# Designing a nanobody against an anti-sigma factor antagonist

The target is an anti-sigma factor antagonist from Streptomycetaceae.

Target sequence: MTDSAAARFTTADRDSPAGPVVEVTGELDYDSAPGLRTVLHRALAVRPAPPKLVIDLGGLTFCDSTGLNALLQARIDAERQGTVVHLARPTPAVARVLEITGADQVFPVDPGPPAVVPDSPTT

Starting nanobody, numbered sequentially along the chain: QLQLVESGGGLVQAGGSLRLSCTASGSALFMGWFRQGPGKEREFVAVIFVGSGDTYYVDSVKGRFTISRDNAKNTLYLQMNSLKSEDTAVYYCAAIQEIRGGFTRYWGKGTRVTVSS

A model of the two together, with the target as the first chain:
Amino acid sequence: MTDSAAARFTTADRDSPAGPVVEVTGELDYDSAPGLRTVLHRALAVRPAPPKLVIDLGGLTFCDSTGLNALLQARIDAERQGTVVHLARPTPAVARVLEITGADQVFPVDPGPPAVVPDSPTT
Amino acid sequence: QLQLVESGGGLVQAGGSLRLSCTASGSALFMGWFRQGPGKEREFVAVIFVGSGDTYYVDSVKGRFTISRDNAKNTLYLQMNSLKSEDTAVYYCAAIQEIRGGFTRYWGKGTRVTVSS
């Protein structure tokens, strides 16, 4: 039995000078939104609460209404602890979704995520 | 084509209340309210996701405005309480359909709300 659907959406966490970054890749829809909700809930549970969480949309090729709902819920959850959720570098397709729905007026939308420095060898 | 008809706008004193309605000619994945104040860009106010019933608001209206929907009448409402002068705007109903990997947005013609001191 082959489960090829799981490869269509991935997340990766990283730190940055501006706070935590959740990188998303693939398609955000009914099937993948629960996984994203879990990742974002976990990122927001970190203490002390960060003032900023960035969701890097640069690898996101598709977002439907279920995916948008997951992003909006994360914003509400973050507000309860004083964390501002930023969306970064949406692809043209996703940027259109944000514009049509008005979500680009609800989230700060950054042109790019905080810089990633090259990895250094572990000493 | 999805048609949206708003009603309920008018002149109201600060601190007052007003209820907007929007009747839709067909179904949508989510519906919402936007507003455009004098000299400002159109801004998001509230959205309801038709399937789940989840609602989201811009910060400036949280606790004062309530979006709701009557499925049987296919009608969207915005209950606006504790109105302030900065709520003065043309309020637009919006409906968003998802068609073949894309969103299509439909607007109503808008209903004017004026909040006086």

All structures and outcomes here are computed, so better and worse refer to predictions rather than measured affinities.

## CDR3 and the surface around target I100

Trial 1 makes the mutation R105→Y near the end of CDR3, the binder's third antigen-binding loop. In the starting design, which is the reference until a variant outranks it, R105 hydrogen-bonds to the backbone of target E99 and I100 and rests against I100. The variant ranks far worse and has no reliably predicted placement on the target. Arginine is well suited to the exposed carbonyls at the end of a helix, and a rigid, neutral tyrosine probably cannot take over that role.

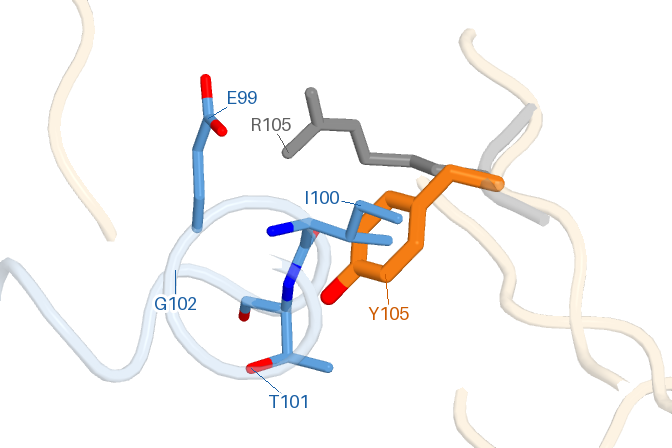
R105→Y laid onto the reference's pose near target E99, I100, T101 and G102, with the old side chain gray, the new one orange and target residues blue. The close-ups each come from a single predicted structure, whose polar contacts are dashed; the discussion ignores those that don't recur across predictions.

Trial 2 tests R105→Q, replacing the same contacts with target E99 and I100. This variant probably ranks worse, and R105 stays. The modelled complex is too uncertain to assign contacts. Glutamine can donate hydrogen bonds, but it may lack the reach and positive charge that suit this site.

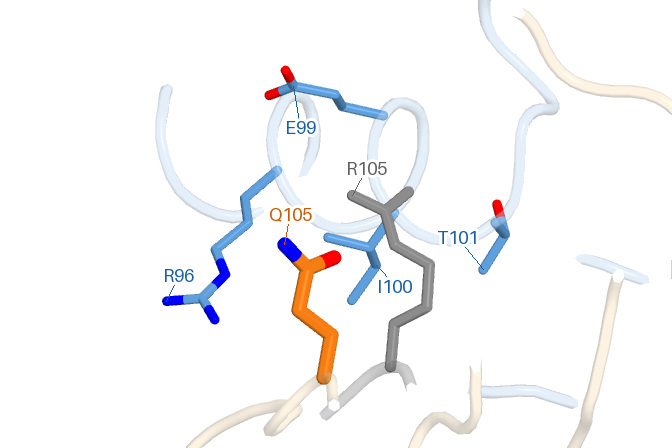
R105→Q beside target R96, E99, I100 and T101.

Trial 3 combines E98→R/F103→R. Binder E98 lies against target D64 despite their shared negative charge, while F103 covers target D64, S65, V97 and I100. Computed binding goes down sharply, and no dependable binding geometry emerges. Losing the aromatic ring may outweigh any relief of charge repulsion, although the two mutations cannot be judged separately.

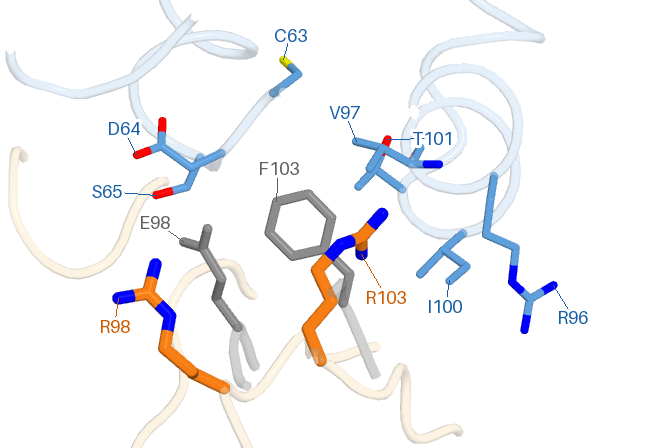
E98→R/F103→R laid onto the reference's pose, with target residues including D64, S65, V97 and I100.

In trial 4, R105→I puts a branched hydrocarbon in place of the arginine that bonds to the backbone of target E99 and I100. The variant is predicted to bind far worse, and its position on the target is uncertain. A likely reason is that an isoleucine side chain has no hydrogen-bond donor to offer those carbonyls.

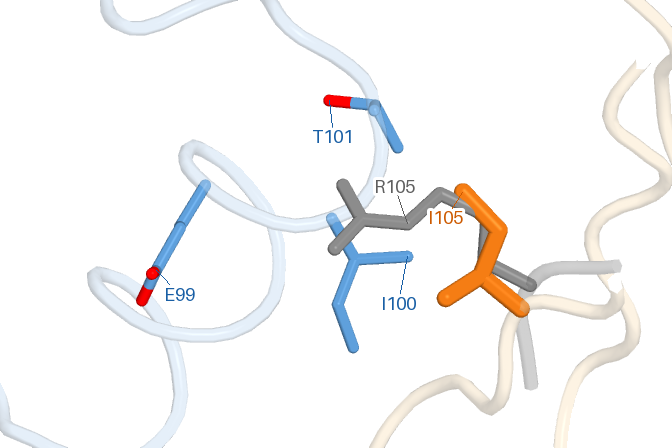
R105→I next to target E99, I100 and T101.

Trial 5 introduces G102→I at a binder glycine that makes no consistent contact with the target. The variant ranks far better and becomes the reference. I102 makes no consistent contact either, but binder E98 now touches target S65 and hydrogen-bonds to its backbone. The benefit therefore seems indirect: replacing a flexible glycine may favor a loop shape that presents its neighbors well.

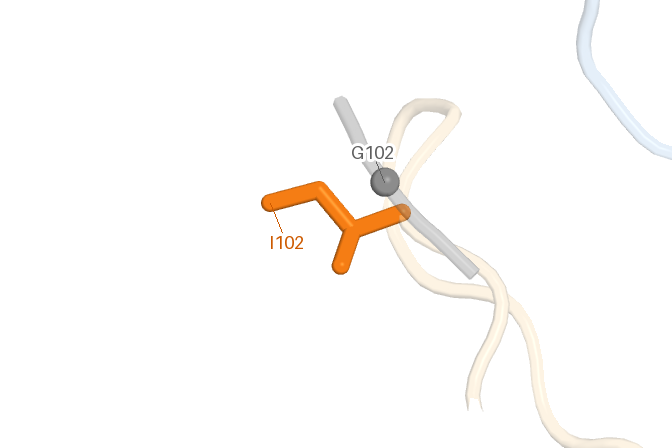
G102→I in the binder, with no target residue near enough to be drawn.

Trial 6 makes I96→L, changing a binder side chain that lies against target T101 in the new reference. Computed binding goes down, so I96 is retained. Leucine touches both I100 and T101 of the target, and the contacts alone do not explain the decline. Isoleucine's branching close to the backbone may better support the base of the loop.

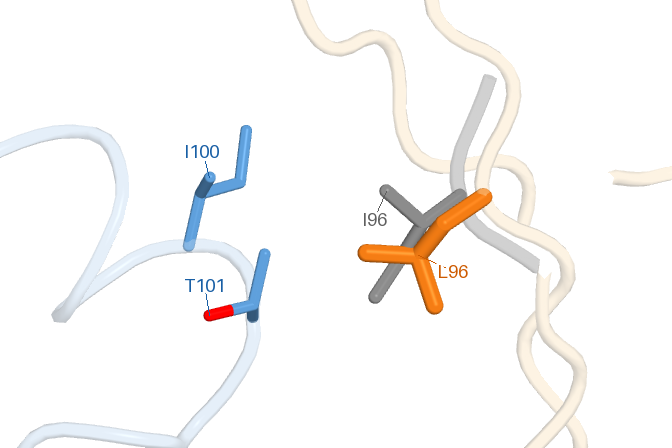
I96→L alongside target I100 and T101.

## Around target S65 and the neighboring helix

Trial 7 moves to CDR1 with L29→T, where the leucine only grazes target S65. The variant is predicted to bind better, and T29 joins I102 in the reference. Threonine touches S65 just as lightly, so no new contact accounts for the gain. A smaller, more polar residue may simply suit the rim of the interface.

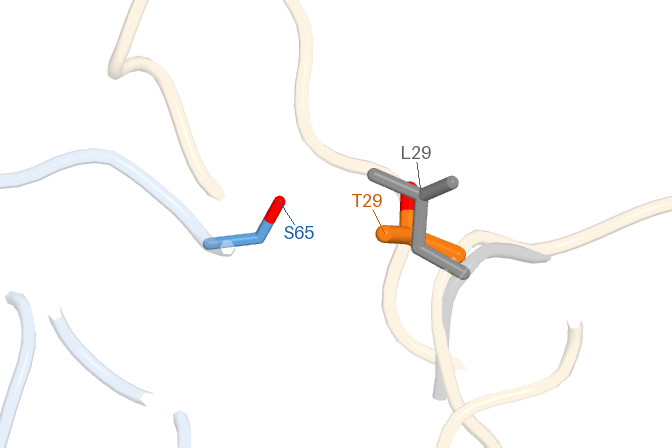
L29→T near target S65.

Trial 8 tests F103→L. In the reference, this binder ring spans target D64, S65, V97, I100 and T101. The variant ranks worse and is set aside. Leucine holds on to target V97 and I100 but loses the rest, although binder F49 gains contact with target S65. The breadth of phenylalanine appears useful for bridging the two stretches of target chain.

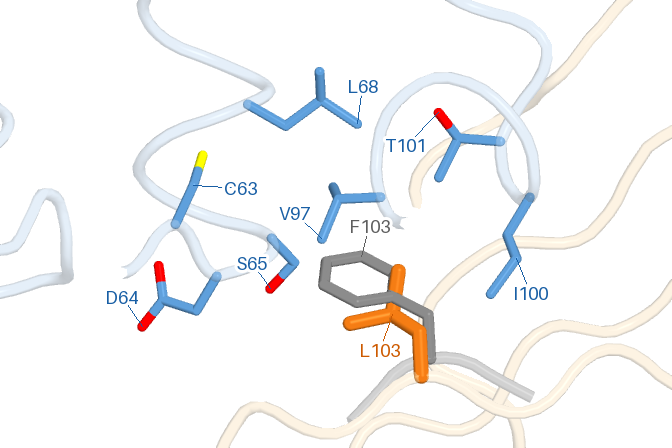
F103→L among target C63, D64, S65, L68, V97, I100 and T101.

Trial 9 makes R105→F, at the arginine that still bonds to the backbone of target E99 and I100. Computed binding falls steeply. Phenylalanine lies against target I100 but forms no hydrogen bonds there. In addition, binder F30 loses contact with target L68, and binder I96 with target T101, which suggests that the disturbance spreads across the interface.

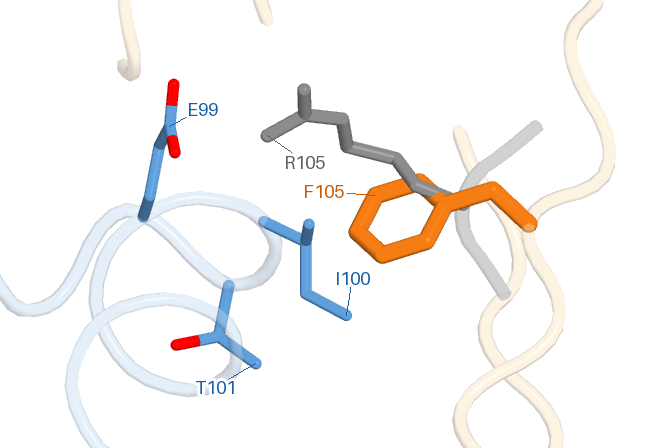
R105→F with target E99, I100 and T101.

Trial 10 replaces the same backbone-bonding arginine through R105→L. The variant ranks worse, leaving the reference unchanged. Like phenylalanine, leucine keeps the contact with target I100 and gives up the hydrogen bonds. Taken together, the substitutions at binder position 105 suggest that nonpolar contact cannot replace arginine's long, charged hydrogen-bond donor.

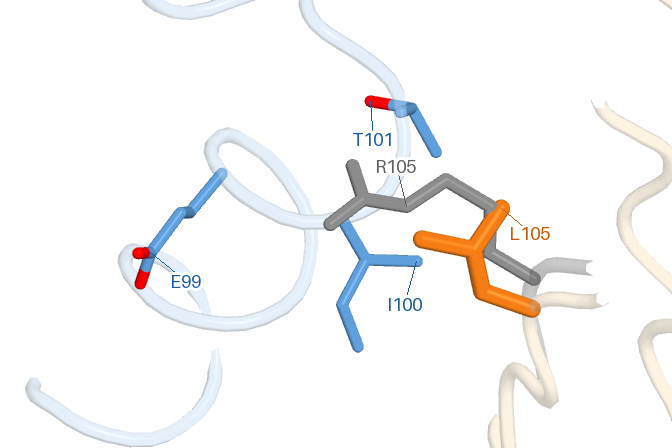
R105→L beside target E99, I100 and T101.

Trial 11 pairs T29→L/I99→L. Binder T29 brushes target S65, and binder I99 has no persistent partner on the target. The pair is predicted to bind worse, and neither mutation is kept. Contacts at both positions stay as they were. Since T29→L reverses trial 7, it could account for the decline, and the effect of I99→L alone remains unknown.

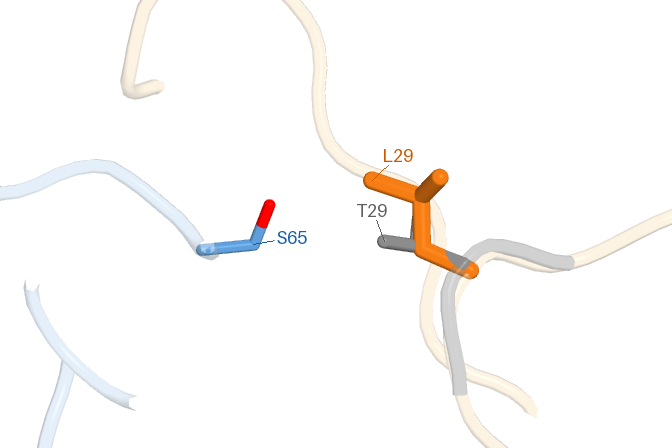
T29→L near target S65.

## CDR2 and the middle of CDR3

Trial 12 makes F49→H in CDR2, where the phenylalanine sits against N69 and L72 on a target helix. The variant ranks about the same, and the reference keeps F49. Histidine only skims target N69. Binder F44 loses its backbone hydrogen bond to target Q105, binder D54 its hydrogen bond to target N69, and binder D59 its salt bridge with target R75. The contacts do not explain why the ranking holds through these losses.

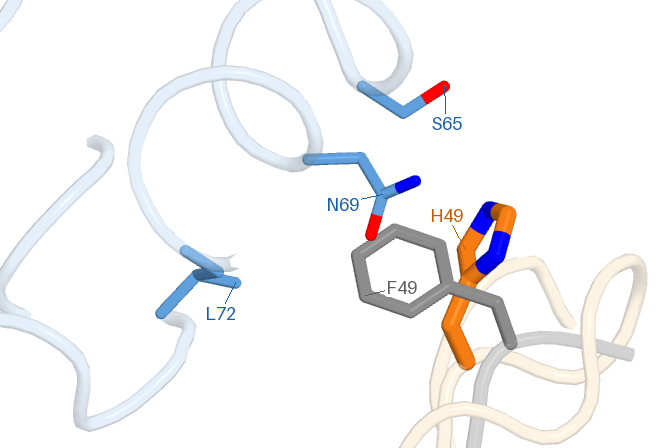
F49→H facing target S65, N69 and L72.

In trial 13, R100→G removes a CDR3 side chain that makes only glancing contact with target F62. Computed binding is essentially unchanged, and R100 remains in the reference. Glycine has the same marginal contact, suggesting that this arginine, unlike binder R105, contributes little to the interface.

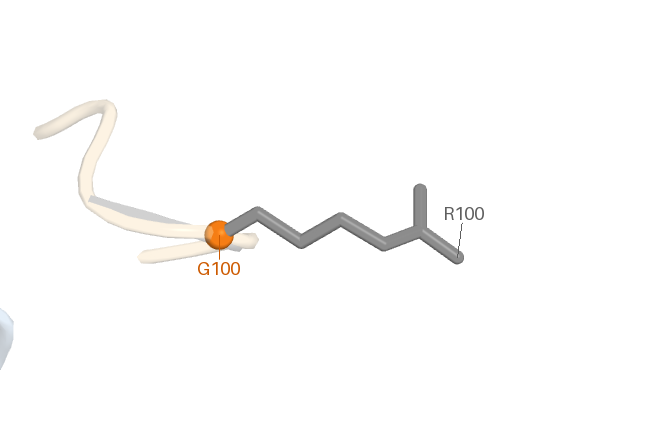
R100→G in the binder, with no target residue close enough to appear.

Trial 14 combines F49→Y/Q97→V. Binder F49 rests on target N69 and L72, while binder Q97 has no regular target contact. The variant ranks better, and both mutations pass into the reference. Y49 lies against target S65 and N69, V97 still lacks a regular contact, and binder D54 and Y56 gain hydrogen bonds to target Q73. Tyrosine may suit this polar stretch of helix, or valine may steady CDR3, but the trial cannot assign the gain to either.

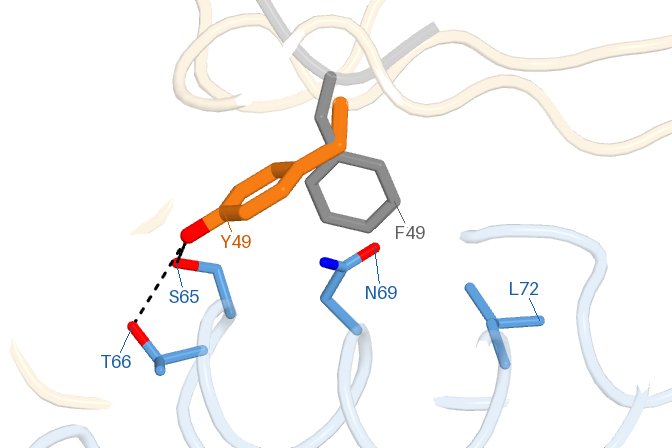
F49→Y with target S65, T66, N69 and L72.

## The target loop around F62

Trial 15 tests G101→N at a binder glycine that lightly touches target F62, C63 and D64. The variant is predicted to bind far worse. Asparagine settles against F62, and binder F30 gains contact with target T101. However, binder E98 loses its contact with target D64 and its hydrogen bond to the S65 backbone, and binder Y56 loses its bond to target Q73. A side chain here probably shifts the loop out of its favored fit.

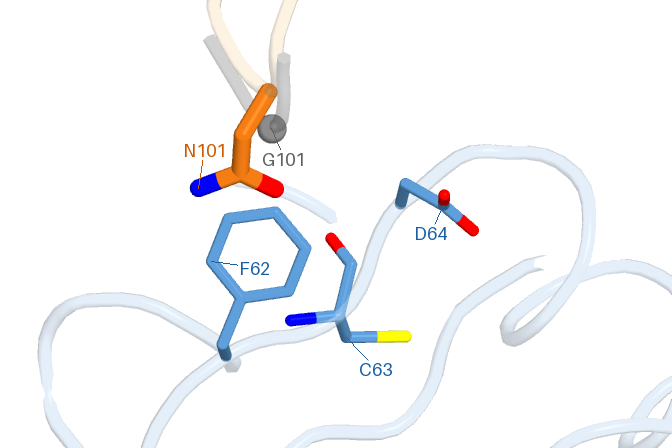
G101→N beside target F62, C63 and D64.

Trial 16 makes G101→R at the same glycine bordering target F62, C63 and D64. Computed binding goes down, and G101 stays. Arginine touches target F62 and forms a salt bridge with target E27, but binder Y49 loses contact with target S65, and binder D54 and Y56 lose their bonds to target Q73. Both replacements gain contacts locally and lose others farther away, suggesting that glycine's small size or backbone freedom helps the whole binder sit in place.

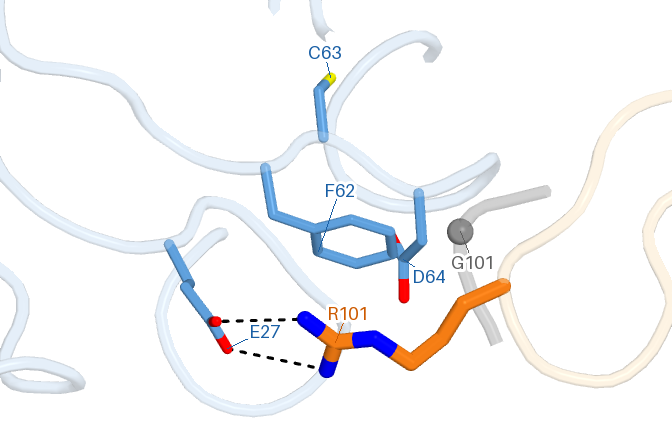
G101→R with target E27, F62, C63 and D64.

## The whole interface

The best design overall comes from trial 14. It carries L29→T/F49→Y/Q97→V/G102→I, ranks far better than the start and has a confidently predicted interface.

Final sequence: QLQLVESGGGLVQAGGSLRLSCTASGSATFMGWFRQGPGKEREFVAVIYVGSGDTYYVDSVKGRFTISRDNAKNTLYLQMNSLKSEDTAVYYCAAIVEIRGIFTRYWGKGTRVTVSS

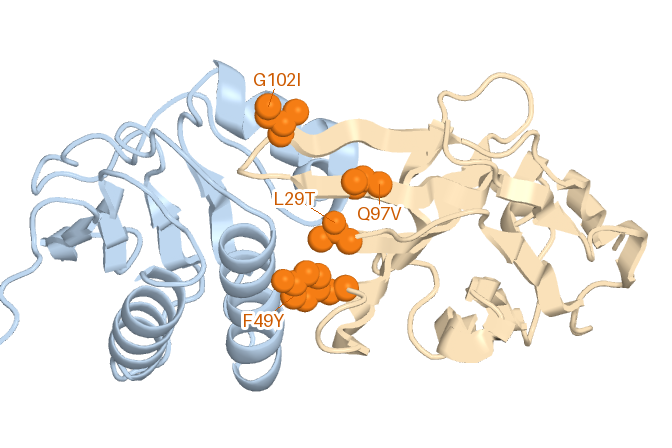
The final complex, with the target pale blue, the binder pale orange and the side chains that differ from the start shown as orange spheres.

The predictions favor a binder that covers the target's surface from S65 to I100 with nonpolar side chains and anchors its edge with hydrogen bonds. In CDR3, this means arginine at 105 for the backbone of target E99 and I100, a broad aromatic ring at 103, and isoleucine at 96 against target I100 and T101. Binder E98 hydrogen-bonds to target S65 despite the nearby charge of target D64.

Along the target helix bearing N69, the favored design has an aromatic residue at binder position 49, with D54 and Y56 bonding to target N69 and Q73. Binder D59 and K62 pair with target R75 and E79, respectively. Binder F30 covers target S65 and L68, while F34 and F44 meet the region around target G102. Apart from 49, these positions are not varied, so their roles rest on the modelled structure alone.

Residues with little direct contact matter too. The predictions favor glycine at binder position 101, isoleucine at 102 and threonine at 29, with V97 supported only alongside Y49. They weigh against replacing R105, shrinking F103 or adding a side chain at 101, even one that offers a new salt bridge.